# Designing a nanobody against a molybdopterin synthase sulfur carrier subunit

The target is the sulfur carrier subunit of molybdopterin synthase from Gemmataceae, or possibly one domain of it. The site combines a patch of strands, where hydrophobic side chains lie beside a histidine and a glutamate, with neighbouring helices and loops.

Target sequence: MTQVLVHLRLFAVFRDTLGADLIPVELPAGSTVADLRQALYCRWPTLRNLLERSAIAINQEYASDNHVLSSGDEAALIPPVSGGQPFSPIP

The binder is a nanobody (VHH) of 123 residues, starting as: QVQLQESGGGLVQPGGSLRLSCAASGDFSSIDYVGWYRQAPGHQRELVAVKSSSGITAYTESVKGRFTISRDNARKMVYLQMNSLKPEDTAVYYCNALREIPTRGGTVPYNYWGQGTQVTVSS

Predicted structure:
């Protein structure tokens, strides 16, 4: 099965909790943002509630759960804080 | 613990080639990902290439087909072969090793970084 490799860009509580600002994640080819969320729930079960409430931006644009990921994509995890948004909102 | 040292940077003309080397010391066998990242002035550090211990690779789009990452476990070396270099490849290049550490709350990443080597592509 072909794999893709995306990078998580981490901010705020994610960066502080995980101790990194960029980490790789392997997923099967054809995986979507929804599949990424599911993989992260399994990888970090204690962060599930936070991940469920977090937005995901792909290459600096907010993305829907059905967006298909490509190798080399950067996925930003944006926690639900009132401190503003680092990227443009999805229209 | 792992310590990383890059070498092989320099000044090169457009269209030229360079090979970056990264020597690791310490427990290299426990490293789950090796990679090369770069940072140009005024920019965030960005992925160039990454390779998992199982051999899966990824490259940022702008370098695909031109750059190749490789890893030599016996010599504890990571390489980046850079061909068809362009002015936009000018940056400090960092070697990275990432170890995934299991905990009760999931797997925690631990990154090791080299000090960087300058690559300048200019006519």
């Amino acid at each position: 099965m072909t794999q893709v490799l995306v990078h998580l860009r981490l901010f705020a509580v994610f960066r502080d909790t995980l101790g990194a600002d960029l980490i790789p994640v392997e997923l099967p080819a054809g995986s979507t943002v929804a599949d990424l969320r599911q993989a992260l729930y399994c990888r970090w079960p204690t962060l599930r509630n936070l991940l469920e409430r977090s937005a995901i931006a792909i290459n600096q644009e907010y993305a829907s759960d059905n967006h298909v990921l490509s190798s080399g994509d950067e996925a930003a995890l944006i926690p639900p804080v009132s401190g503003g948004q680092p990227f443009s909102p999805i229209p | 613990q792992v310590q990383l040292q890059e070498s092989g940077g320099g000044l090169v003309q457009p269209g030229g080639s360079l090979r970056l080397s990264c020597a690791a010391s310490g427990d290299f066998s426990s490293i789950d990902y090796v990679g090369w990242y770069r940072q140009a002035p005024g920019h965030q550090r960005e992925l160039v290439a990454v390779k998992s211990s199982s051999g899966i690779t990824a490259y940022t789009e702008s370098v695909k087909g031109r750059f190749t990452i490789s890893r030599d476990n016996a010599r504890k070396m990571v390489y980046l072969q850079m061909n068809s270099l362009k002015p936009e490849d000018t940056a400090v290049y960092y070697c990275n090793a990432l170890r995934e550490i299991p905990t009760r709350g999931g797997t925690v990443p631990y990154n090791y970084w080299g000090q960087g080597t300058q690559v300048t592509v200019s006519s």

Numbering is sequential along each chain, not by an antibody scheme. Initially, the binder's CDR1 and CDR2 loops and part of its framework cover target strand residues including L5, H7, P24 and E26, while CDR3 reaches target L18, I23, R43 and W44. All structures and effects on binding described here are computed predictions, not laboratory measurements.

Each mutant is made from the best binder so far, called the working design, and compared with it.

## Mutant 1

Q: What happens with A to L at position 58 and Y to T at position 59, both in CDR2?

A: Predicted binding is reduced, and the starting sequence remains the working design. Binder A58 rests against target L5 and S71, while Y59 only grazes target S71 and G72. The mutant cannot be placed reliably on the target. Leucine may be too bulky for alanine's space, but the two substitutions are not tested separately.

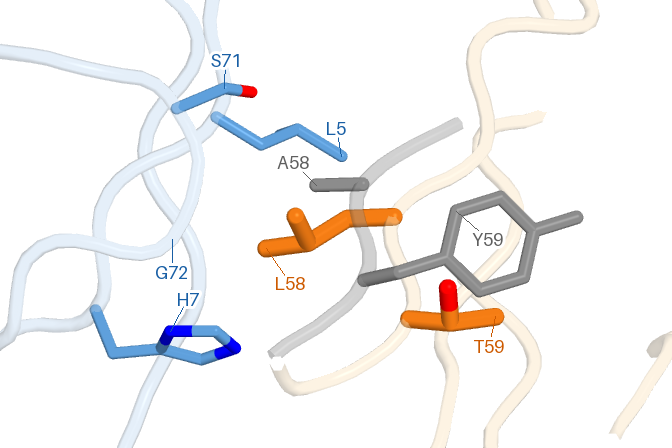
A to L at position 58 and Y to T at position 59, with old side chains in gray, new ones in orange, and target L5, H7, S71 and G72 in blue. Each close-up shows one of several predicted models, with close polar atoms joined by dashes; the description keeps to bonds found in a majority of the models.

## Mutant 2

Q: How does the binder fare with I to T at position 56 in CDR2 and L to F at position 98 in CDR3?

A: The pair is expected to enhance affinity, and both are carried forward. Binder T56 keeps isoleucine's contacts with target Q3 and L5 and adds a hydrogen bond to target E26, whose carboxylate suits a hydroxyl partner. Binder F98 lies against target I23 and P24, as leucine did. Elsewhere, binder T107 and N111 gain hydrogen bonds to target W44 and the L22 backbone, respectively. The added bonds plausibly help, though neither substitution can take sole credit.

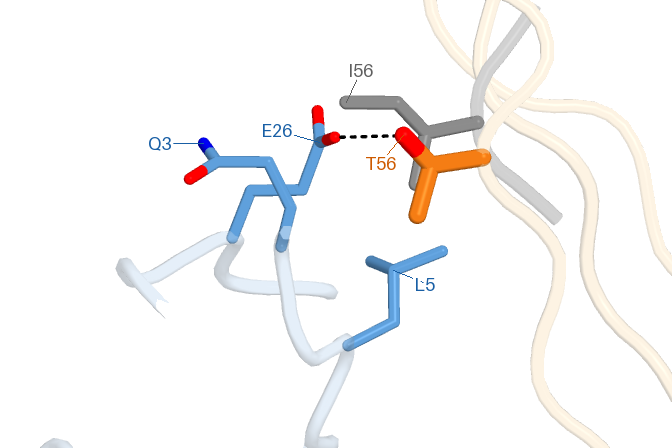
I to T at position 56, with target Q3, L5 and E26.

## Mutant 3

Q: What follows from F to P at position 98 and E to Y at position 100, both in CDR3?

A: Predicted binding is greatly reduced, so neither is kept. Binder F98 had covered target I23 and P24, and E100 had formed a salt bridge with target R43. The nanobody now docks differently, with P98 on target V81 and Y100 on target V13 and P79, hydrogen bonding to the target's P80 backbone. Losing the charge pair, constraining the loop with proline, or both may undo the earlier arrangement.

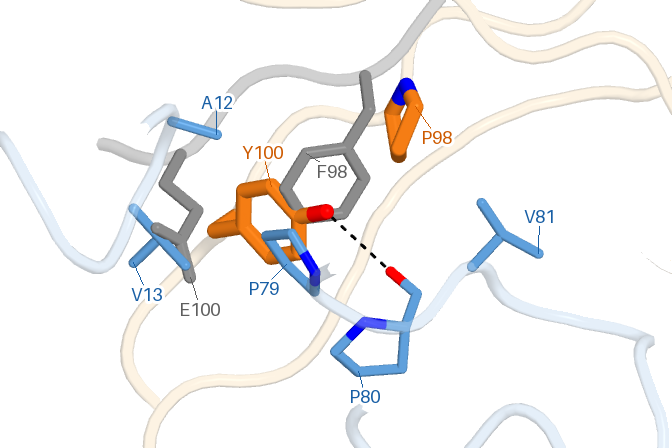
F to P at position 98 and E to Y at position 100, with the old binder overlaid on the new pose beside target V13, P79, P80 and V81.

## Mutant 4

Q: What about A to Y at position 58 in CDR2 with N to K at position 111 in CDR3?

A: These are expected to reduce affinity sharply, and the working design stands. Binder A58 had contacted target L5 and S71, and N111 had bonded to the backbone of target L22. No dependable complex emerges to show new contacts. Crowding by tyrosine and loss of the asparagine's bond are both possible causes.

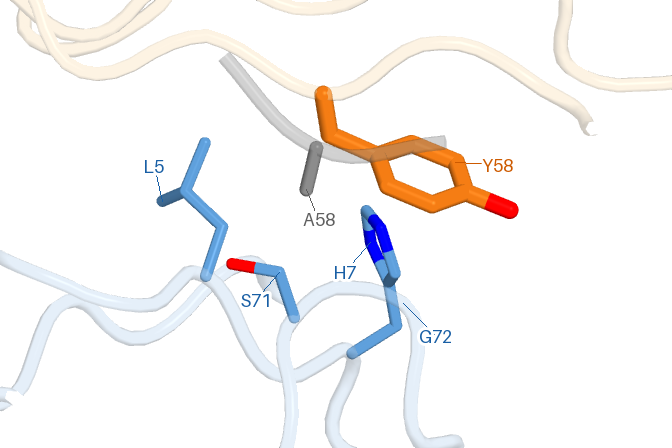
A to Y at position 58, with target L5, H7, S71 and G72.

## Mutant 5

Q: What is the effect of V to W at position 50 and Y to P at position 59, both in CDR2?

A: Predicted binding is improved, and this becomes the working design. Where valine met target L5 and H7, binder W50 spreads across target H7, L22, I23 and P24. Position 59 stays at the fringe. Binder A58 gains a backbone hydrogen bond to target H7, although binder Y33 and Y37 lose their bonds to target E26 and H7. The broad indole seems suited to this largely nonpolar patch, but proline may also contribute by shaping the backbone.

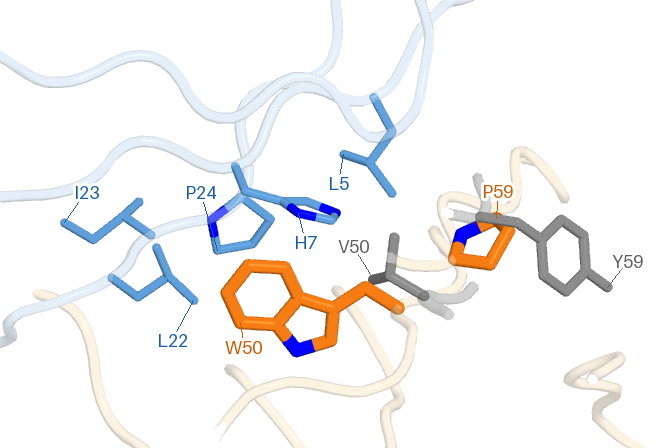
V to W at position 50 and Y to P at position 59, with target L5, H7, L22, I23 and P24.

## Mutant 6

Q: What does K to I at position 51 in CDR2 do?

A: This substitution is expected to enhance affinity and is retained. Both side chains only brush target L5, so direct contact does not explain the gain. Binder Y33 now leans on target E26, which hints at an indirect effect on how the loops sit.

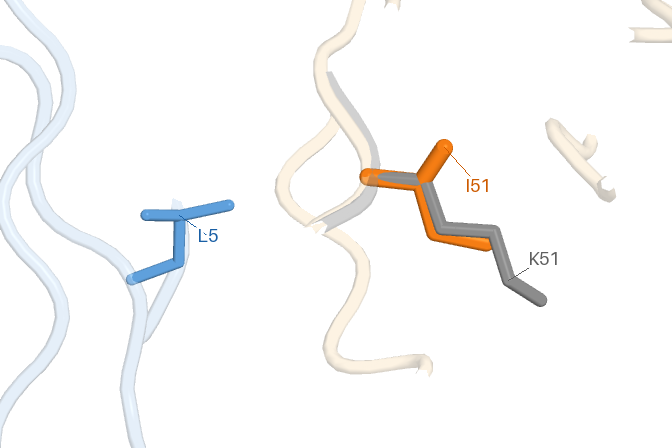
K to I at position 51, with target L5.

## Mutant 7

Q: How do S to D at position 29 in CDR1 and W to V at position 50 in CDR2 play out?

A: Predicted binding is strongly reduced, and both are dropped. Neither residue at position 29 makes lasting contact with the target. Binder V50 touches target L5 and H7, giving up tryptophan's reach over L22, I23 and P24. Binder T56 and A58 also lose packing on target L5 and H7, respectively. The smaller footprint is a likely cause, though aspartate may share the blame.

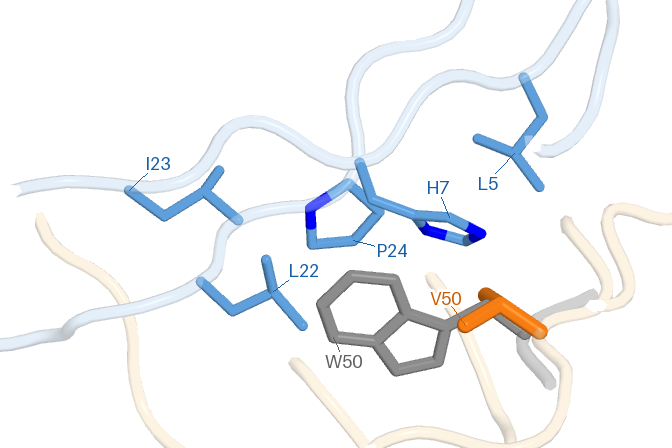
W to V at position 50, with target L5, H7, L22, I23 and P24.

## Mutant 8

Q: What comes of F to I at position 98 and G to I at position 106, both in CDR3?

A: Together they improve predicted binding and enter the working design. Binder I98 holds on to target P24 but no longer I23. Glycine 106 had skimmed target R43, W44 and P45, whereas isoleucine nestles against the target's hydrophobic L18, W44 and L47. Binder G105 gains a backbone-to-backbone hydrogen bond with target T46, and binder V108 reaches target L18. Firmer anchoring of this stretch of CDR3 could explain the result, though the substitutions are not separated.

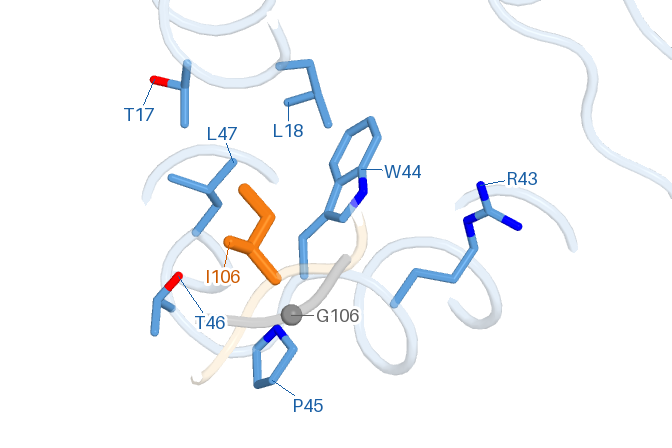
G to I at position 106, with target L18, R43, W44, P45, T46 and L47.

## Mutant 9

Q: What happens with W to V at position 50 in CDR2 and I to G at position 106 in CDR3?

A: The combination is expected to reduce affinity and is set aside. Binder V50 contacts target L5, H7 and P24 but misses L22 and I23. Binder G106 merely grazes target R43 and W44, and binder G105 loses its bonds to target T46. Thinner packing in both places probably accounts for the decline. Binder E61 also comes near target D73, a potentially repulsive pairing.

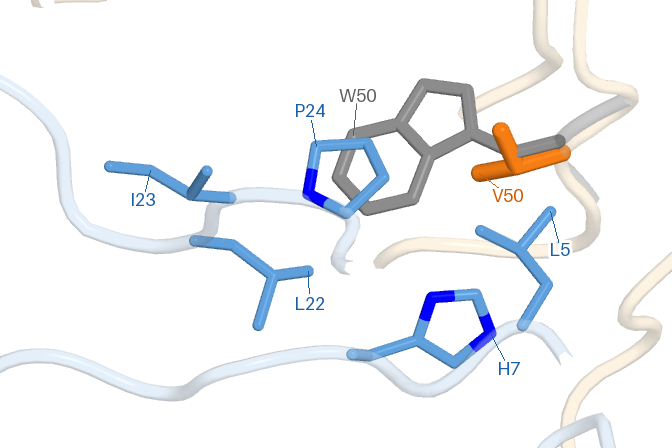
W to V at position 50, with target L5, H7, L22, I23 and P24.

## Mutant 10

Q: How does the binder respond to P to R at position 59 in CDR2 and I to E at position 106 in CDR3?

A: Predicted binding is greatly reduced, leaving the working design as it is. Binder P59 had lightly touched target H7 and G72, while I106 had packed against target L18, W44 and L47. The mutant has no trustworthy placement, so the cause is unclear. Glutamate may fit that patch poorly, or replacing proline with arginine may disturb CDR2.

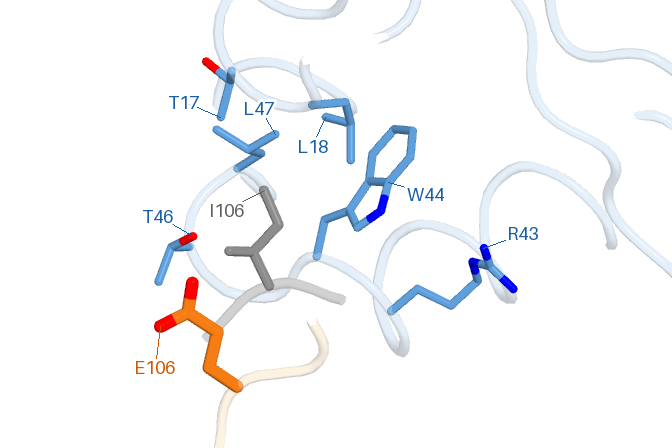
I to E at position 106, overlaid on the earlier pose beside target L18, W44, T46 and L47.

## Mutant 11

Q: What is the effect of T to V at position 57 in CDR2?

A: Predicted binding is essentially unchanged, and threonine stays. These similarly shaped side chains both make only glancing contact with target S71, suggesting that the hydroxyl adds little to the interface.

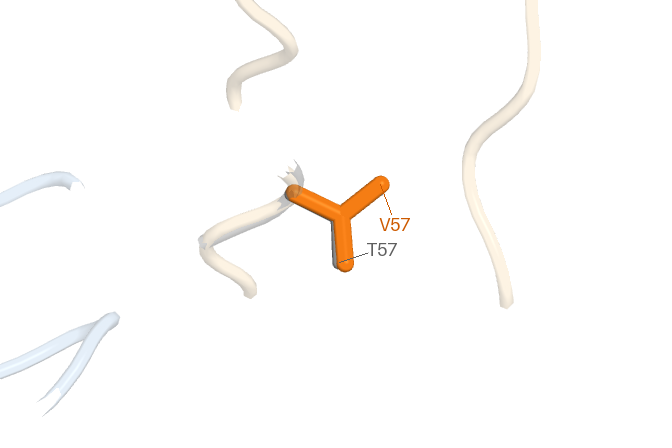
T to V at position 57, with no target residue near enough to draw.

## Mutant 12

Q: What follows from Y to D at position 33 in CDR1 and G to S at position 105 in CDR3?

A: The pair is expected to reduce affinity substantially, and neither is adopted. Binder Y33 had rested on target L5 and P24, and the G105 backbone had bonded to target T46. The new complex is too uncertain to read. Aspartate is probably a poor replacement for a ring on nonpolar residues, and serine may resist a backbone shape that glycine allows.

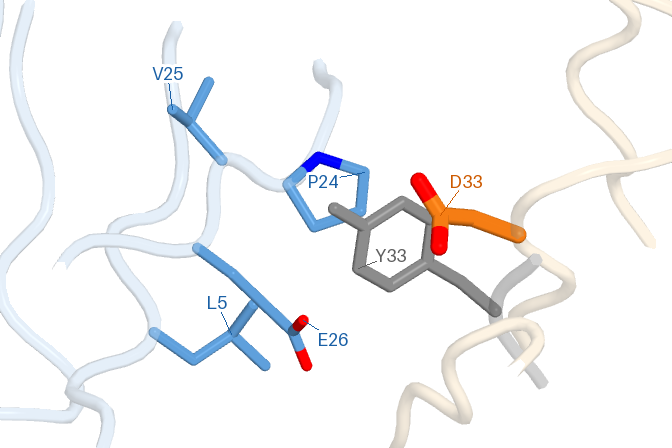
Y to D at position 33, with target L5, P24, V25 and E26.

## Mutant 13

Q: What does I to D at position 106 in CDR3 do?

A: It leaves predicted binding about the same, so the working design keeps isoleucine. Binder D106 retains contact with target W44 and exchanges packing on target L18 and L47 for hydrogen bonds to target T46, including its backbone. Binder G105 loses its own bonds to that residue. The new polar contacts appear to offset the losses, which also suggests that negative charge at 106 cannot alone explain mutant 10.

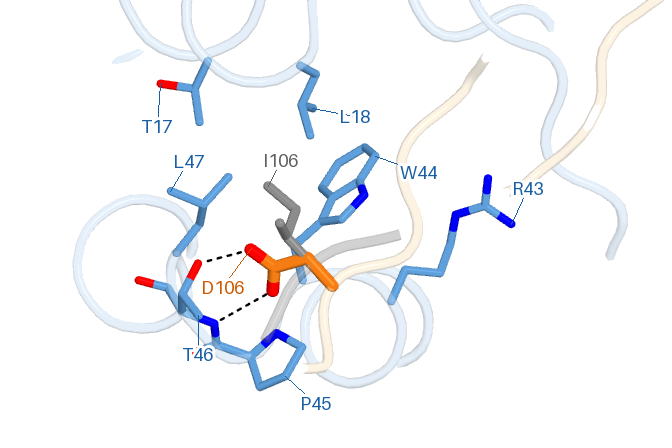
I to D at position 106, with target L18, W44, T46 and L47.

## Mutant 14

Q: What about S to R at position 52 in CDR2 with I to V at position 98 in CDR3?

A: Predicted binding is sharply reduced, and both are discarded. Binder S52 had hydrogen bonded to target E26, and I98 had touched target P24. Although arginine could in principle pair with glutamate, no reliable docking results. It may be too long for serine's place, while valine may weaken the packing at 98.

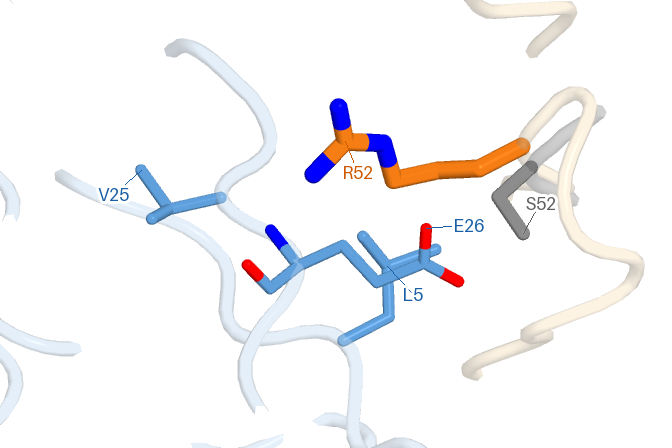
S to R at position 52, overlaid on the earlier pose beside target L5, V25 and E26.

## Mutant 15

Q: How does A to R at position 58 in CDR2 play out?

A: It is expected to reduce affinity greatly, so alanine remains. Binder A58 fits against target L5, H7 and S71, with its backbone bonded to H7. With arginine, the binder cannot be positioned with confidence. The leucine and tyrosine mutants also fared poorly, and this single substitution supports the inference that space here is tight.

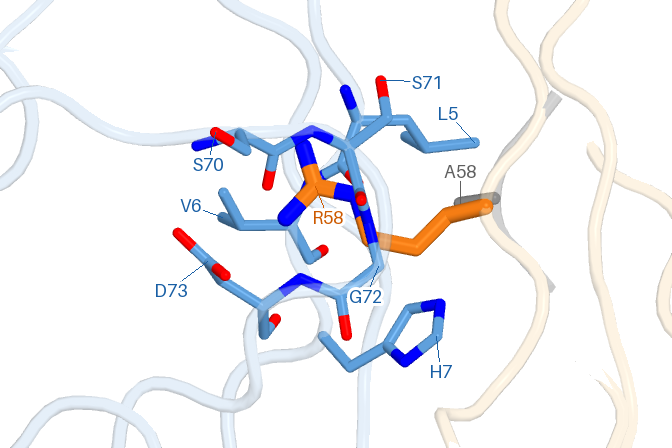
A to R at position 58, overlaid on the earlier pose beside target L5, H7, S71 and D73.

## Mutant 16

Q: What comes of Y to F at position 33 in CDR1?

A: Predicted binding is practically unchanged, and tyrosine is kept. Binder F33 preserves the packing on target L5 and P24 and also touches target E26. The ring therefore seems to matter more than its hydroxyl.

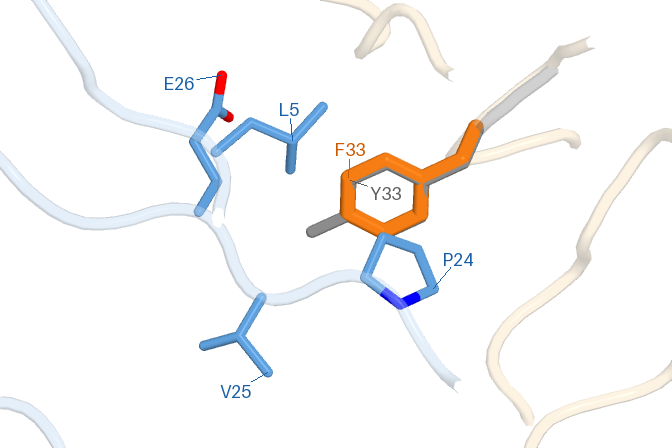
Y to F at position 33, with target L5, P24, V25 and E26.

## The final design and what the target wants

The best design overall is mutant 8: QVQLQESGGGLVQPGGSLRLSCAASGDFSSIDYVGWYRQAPGHQRELVAWISSSGTTAPTESVKGRFTISRDNARKMVYLQMNSLKPEDTAVYYCNAIREIPTRGITVPYNYWGQGTQVTVSS

It differs from the start at W50, I51, T56, P59, I98 and I106. Its predicted binding is greatly improved, and its interface is modelled with confidence.

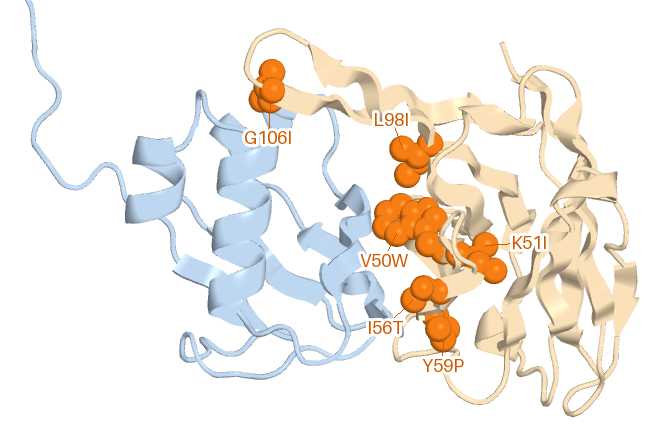
The whole final complex, with the target in pale blue, the binder in pale orange and side chains that differ from the start as orange spheres.

On the target's strands, the predictions favor broad nonpolar coverage: binder W50 across target H7, L22, I23 and P24, an aromatic ring at 33 over target L5 and P24, and a hydrophobic side chain at 98 beside target P24. Small hydroxyl-bearing residues, binder S52, S54 and T56, supply hydrogen bonds to target E26. Isoleucine is favored over lysine at 51 despite scant contact.

Along the target's helices and adjoining loop, the favored design pairs binder E100 with target R43, bonds the backbones of G105 and T107 to target T46, R43 and W44, and sets V108 and P109 against target L18. Position 106 can either pack through isoleucine or hydrogen bond through aspartate.

The predictions argue most clearly against a large side chain at 58. They also disfavor shrinking W50 to valine, as well as D33, R52, R59, P98, Y100 and E106 in the binder, although each of these comes with a second substitution that may share responsibility.